# Designing a nanobody against a Neisseria phage associated protein

The target was a phage associated protein from Neisseria, possibly a single domain of it: MSESAKHITGILIEFEDEATGVPSSFHSVTGLSFDYTYRYYTVTLGSWYNKAAFEKGRSPVGSVQLQLSEAPPRNVDVIDWVLQQVVSQQGGDNRFSGAELVYAE

The starting nanobody, numbered sequentially along its chain, was: EVQLLESGGGEVQPGGSLRLSCAASGFTFSKRTMSWYRQAPGKQREWVSTINTKGDTYYAESVKGRFTISRDNAKNTLYLQMSSLRAEDTAVYYCARLGPGTLSIKNPRGYDVWGQGTLVTVKP

All structures and binding outcomes described here were predicted by computation, not measured.

## CDR1, CDR2 and the target loop

The first variant, T33V+T53N, placed far below the starting design in predicted binding. Binder Thr33, in CDR1, had hydrogen-bonded to Asp93 in a target loop, while Thr53, in CDR2, had only grazed that aspartate. The variant could not be placed reliably on the target. Valine resembles threonine in shape but lacks its hydroxyl, so a lost bond was a plausible cause, though neither change was isolated. The starting design remained the parent.

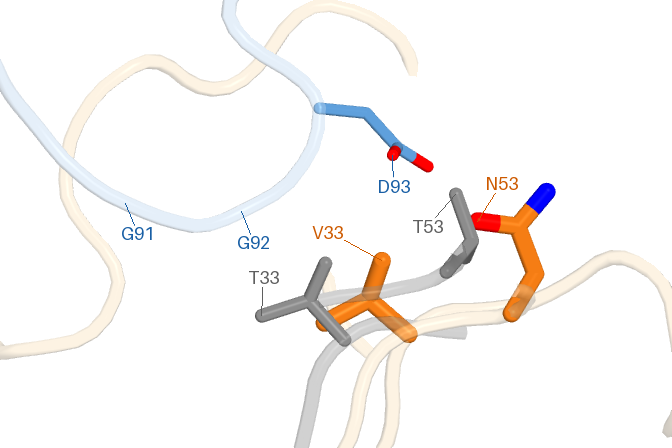
T33V+T53N near target Gly91, Gly92 and Asp93, with old side chains gray, new ones orange and target residues blue. Throughout, dashed lines are the polar contacts of just the one model drawn; a bond that most other predictions lack is treated as absent in the text.

With K31D+Y58N, predicted affinity improved, and this variant became the parent. In CDR1, Lys31 had made no lasting contact, whereas Asp31 brushed target Asp93. In CDR2, Tyr58 had rested against target Gly91, which the smaller Asn58 hardly reached. Meanwhile, binder Asn52 settled against target Gly92 and hydrogen-bonded to its backbone. That new contact may explain the gain, but neither change could be credited alone.

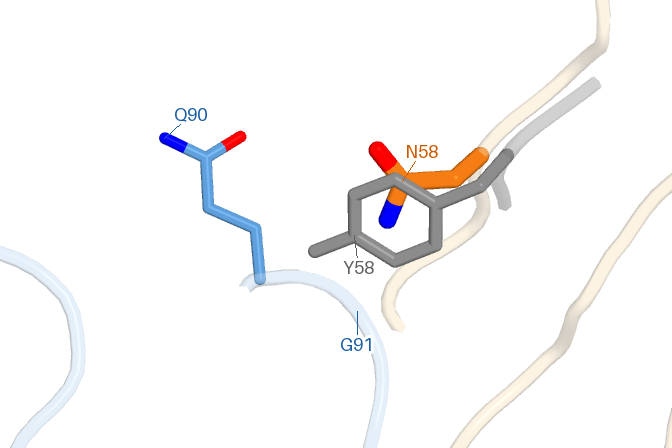
Y58N beside target Gln90 and Gly91.

## Around target Gly91 and Gly92

In the I105H variant, modelled recognition of the target was far poorer. Ile105, in CDR3, had lain against target Gly91, and with histidine no dependable pose emerged. Glycine leaves its backbone exposed for close packing, which an aliphatic side chain may have managed better than a polar ring.

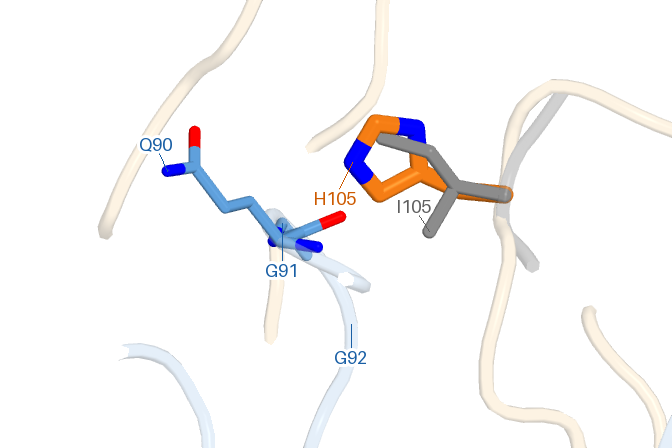
I105H laid onto the parent's pose, with target Gln90, Gly91 and Gly92.

The predictions put T33Q far below the parent. Binder Thr33 had both packed against target Gly92 and hydrogen-bonded to Asp93, but the variant's position was uncertain. Glutamine can also donate hydrogen bonds, so polarity alone seemed insufficient: the site probably suited a donor on a short side chain.

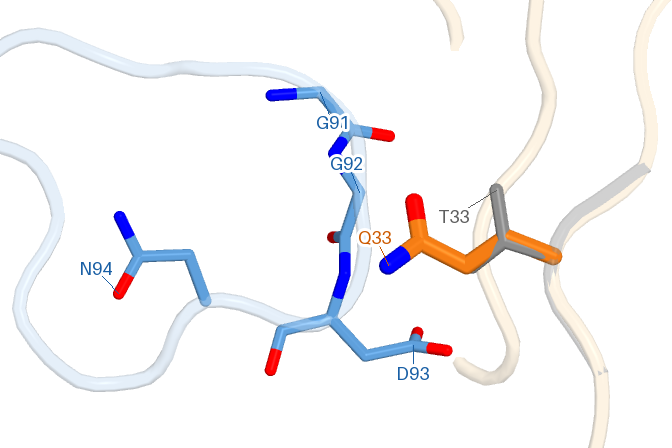
T33Q laid onto the parent's pose, with target Gly91 through Asn94.

Next came N52D+N58Q, and expected affinity fell sharply. Binder Asn52 had bonded to the backbone of target Gly92, while Asn58 had scarcely met Gly91. No convincing complex was found. Aspartate lacks asparagine's donor group and would bring negative charge near target Asp93, although the longer Gln58 may also have contributed.

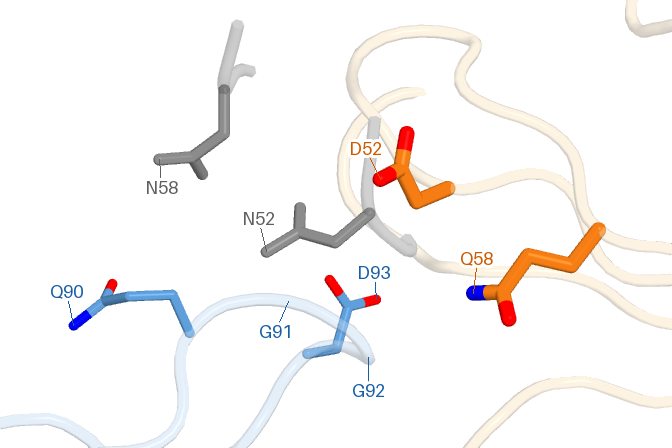
N52D+N58Q beside target Gln90 through Asp93.

## CDR3 and the target strand

In the R109P variant, predicted recognition was better, and the change was carried forward. Arg109, in CDR3, had pressed against target Arg39, bringing two positive charges together. Pro109 made no persistent contact, and binder Thr53 lost a hydrogen bond to target Asp93. Relief of repulsion probably outweighed these losses, though proline may also have stiffened the loop.

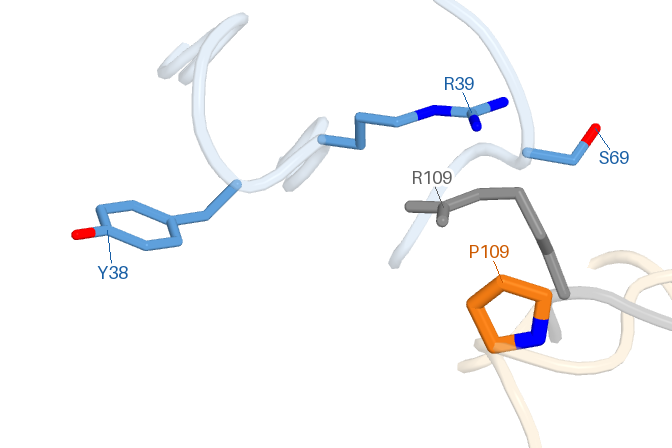
R109P with target Tyr38, Arg39 and Ser69.

G101N ranked far below the new parent in computed binding. Binder Gly101 had formed a backbone-to-backbone hydrogen bond with Gln67 in a target strand. Asn101 kept it, bonded to the backbone of target Gln65 and touched Leu66, while binder Thr53 gained bonds to target Asp93. However, binder Leu103 lost its packing against target Gln67 and Leu68, which may have mattered more than the added contacts.

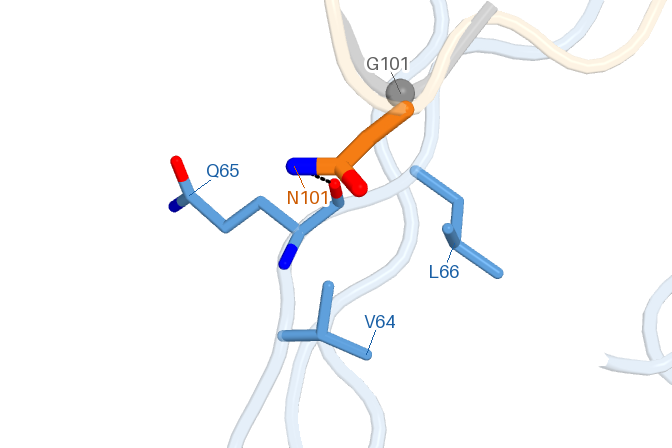
G101N beside target Val64, Gln65 and Leu66.

With N58T+G101Y, predicted affinity worsened greatly. Binder Asn58 had been marginal at target Gly91, whereas Gly101 had bonded directly to the target strand. The variant had no trustworthy pose. A tyrosine ring could have crowded that close backbone approach, but its effect was not separated from that of Thr58.

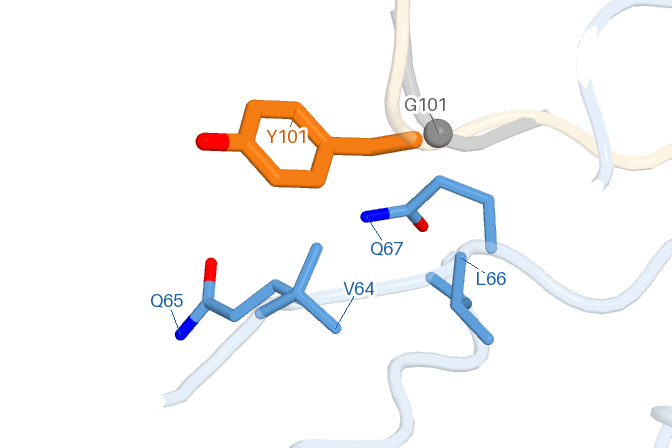
G101Y beside target Val64 through Gln67.

In the T102E variant, modelled recognition was better, making it the next parent. Thr102, in CDR3, had only skimmed target Gln67, whereas Glu102 packed against it. The longer side chain probably supplied the necessary reach while keeping a tip compatible with water.

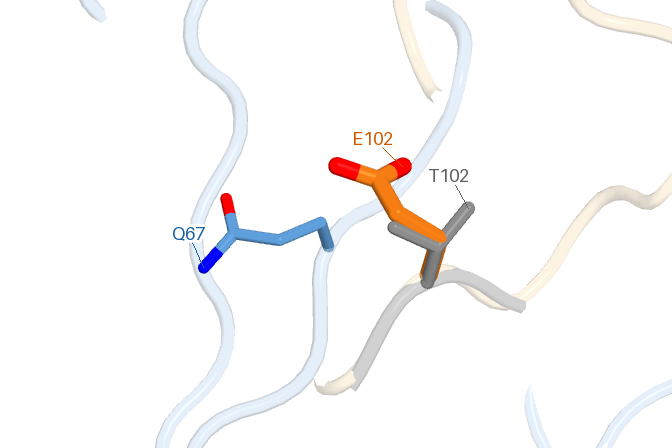
T102E beside target Gln67.

Computed binding placed E102S below this parent. Binder Ser102 replaced the packing against target Gln67 with a hydrogen bond, and binder Asn52 lost its bond to the backbone of target Gly92. A new hydrogen bond must compete with water, and this one apparently did not repay the losses. Glu102 stayed.

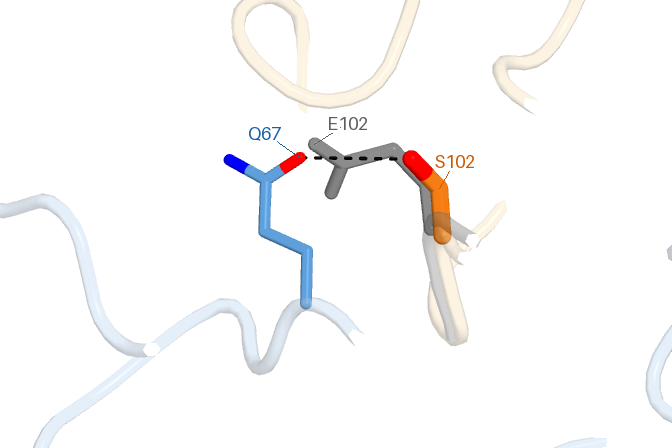
E102S beside target Gln67.

D56N+N107R followed, and expected affinity dropped steeply. Asp56, in CDR2, had lacked a stable contact, while Asn107, in CDR3, had leaned on target Ser69. The variant could not be positioned with confidence. Arginine might have been too large, or might have restored repulsion near target Arg39; both changes also made the binder more positive.

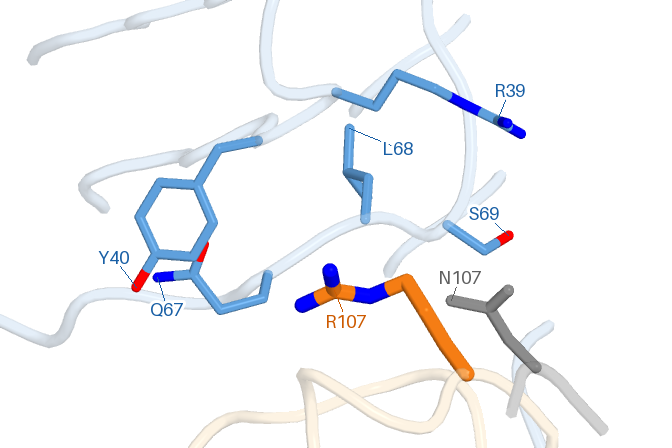
N107R with target Arg39, Tyr40 and Gln67 through Ser69.

When G101N was tried on the parent now carrying Glu102, predicted recognition was poorer. Binder Asn101 retained the backbone bond to target Gln67 and added packing against Gln65. These contacts did not explain the decline, but asparagine had now fared worse than glycine in two backgrounds.

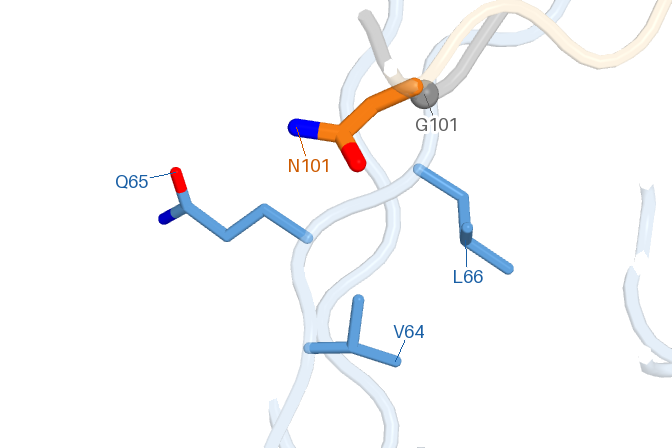
G101N with target Val64, Gln65 and Leu66.

## Across the target loop and strand

The predictions placed N52F+I105Y far below the parent. Binder Asn52 and Ile105 had sat against target Gly92 and Gly91, respectively, and no reliable arrangement replaced theirs. Phenylalanine cannot make asparagine's side-chain hydrogen bond, and either ring may have been too bulky for this loop.

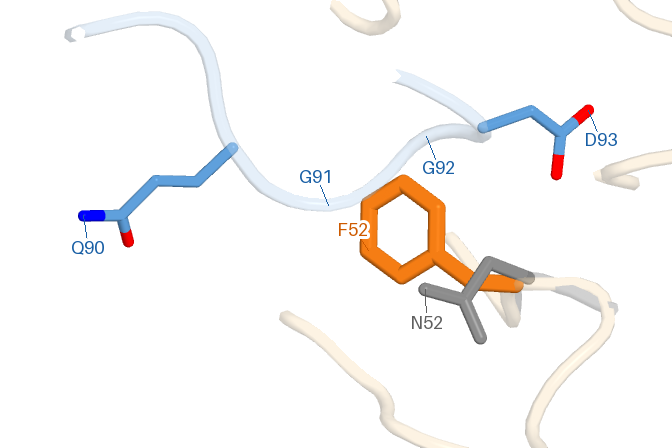
N52F laid onto the parent's pose, with target Gln90 through Asp93.

With R32Y+G101A, computed affinity was much worse. Neither arginine nor tyrosine at CDR1 position 32 held a steady contact. Binder Ala101 kept the backbone bond to target Gln67 and met Asn94, but the nanobody sat differently. Even a methyl group may have disturbed CDR3, although an indirect effect of Tyr32 could not be excluded.

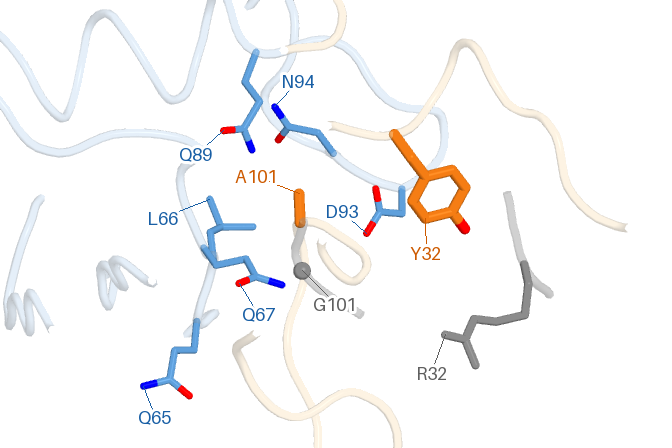
R32Y+G101A with target Gln65 through Gln67, Gln89, Asp93 and Asn94.

In the T53Y variant, predicted recognition was much poorer. Binder Thr53 had made only glancing contact with target Asp93, yet tyrosine left the pose unresolved. A lightly engaged position may still have little room for a large ring.

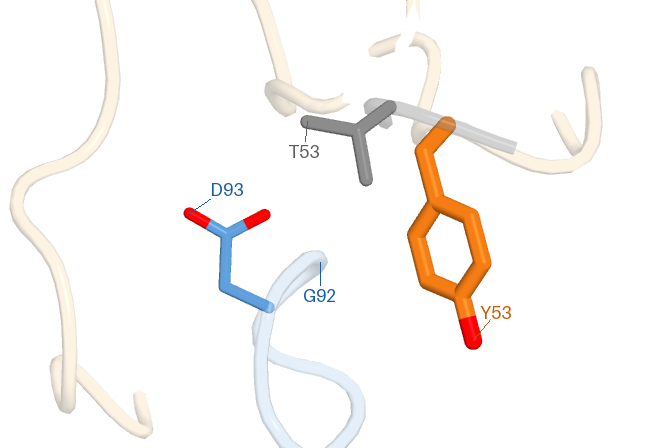
T53Y beside target Gly92 and Asp93.

I105T fell far below the parent in modelled binding. Binder Ile105 had covered target Gly91, whereas the variant found no well-defined placement. Threonine keeps isoleucine's branching but is smaller and polar, suggesting that nonpolar surface mattered here.

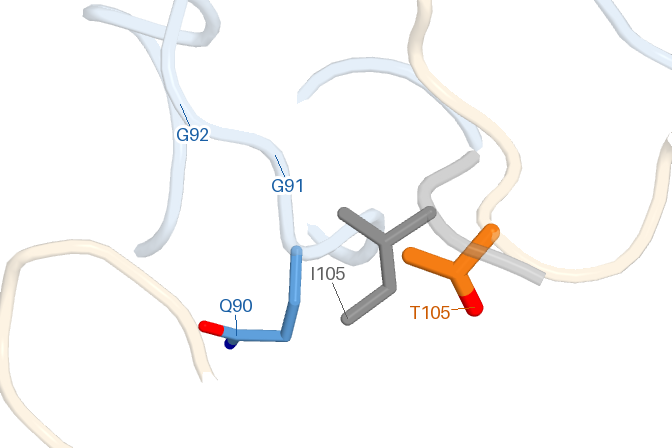
I105T beside target Gln90, Gly91 and Gly92.

With I105L, expected affinity worsened. Binder Leu105 still lay against target Gly91, binder Leu103 gained a backbone bond to that glycine, and binder Thr53 packed against target Asp93. However, binder Asn52 no longer packed against target Gly92. Leucine was tolerated better than histidine or threonine, but isoleucine's particular shape seemed to fit best.

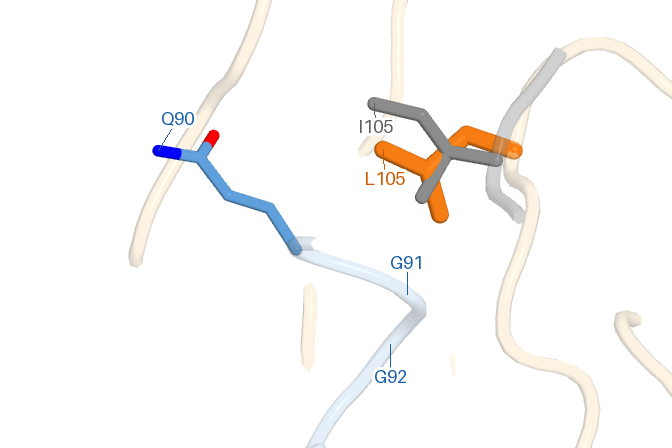
I105L beside target Gln90, Gly91 and Gly92.

In the E102L variant, computed recognition was far poorer. Binder Glu102 had rested on target Gln67, and leucine yielded no credible pose. Together with the threonine and serine results, this suggested that the position needed both reach and a polar or charged tip.

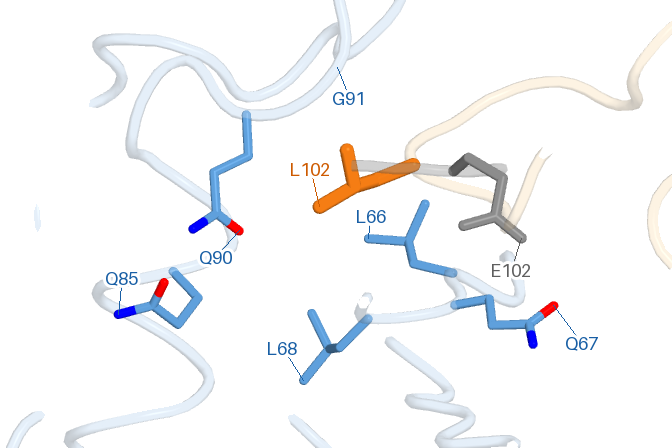
E102L with target Leu66 through Leu68, Gln85, Gln90 and Gly91.

## The interface as a whole

The best design carried K31D+Y58N+T102E+R109P. Its predicted binding was far better than that of the starting design, and its interface was modelled with moderate confidence.

Its sequence was: EVQLLESGGGEVQPGGSLRLSCAASGFTFSDRTMSWYRQAPGKQREWVSTINTKGDTNYAESVKGRFTISRDNAKNTLYLQMSSLRAEDTAVYYCARLGPGELSIKNPPGYDVWGQGTLVTVKP

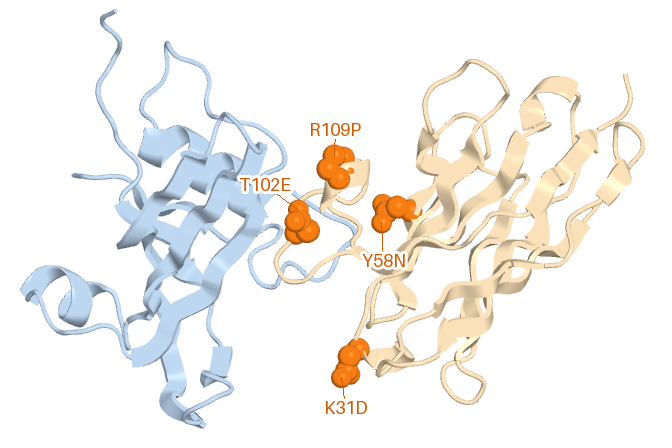
The whole final complex, with the target pale blue, the binder pale orange and side chains that differ from the start as orange spheres.

Along the target strand, the predictions favored glycine at binder position 101 and a long, polar glutamate at 102, both meeting target Gln67. Binder Leu103 bonded to that residue's backbone and packed against target Leu66, Gln67, Leu68, Val86, Gln89 and Asn94. It looked like the hydrophobic anchor, although it was never varied. Binder Asn107 added contact with target Ser69.

At the target loop, the predictions favored short hydrogen-bonding side chains, with binder Thr33 facing target Asp93 and binder Asn52 facing target Gly92, plus nonpolar binder Ile105 against target Gly91. Binder Asp31 and Asn58 were supported only as a pair. The predictions argued against positive charge near target Arg39, large rings at binder positions 52 and 53, leucine at 102, polar residues at 105 and added bulk at 101, though some of that evidence came from paired changes. They favored preserving the existing close fit over adding hydrogen bonds at its expense.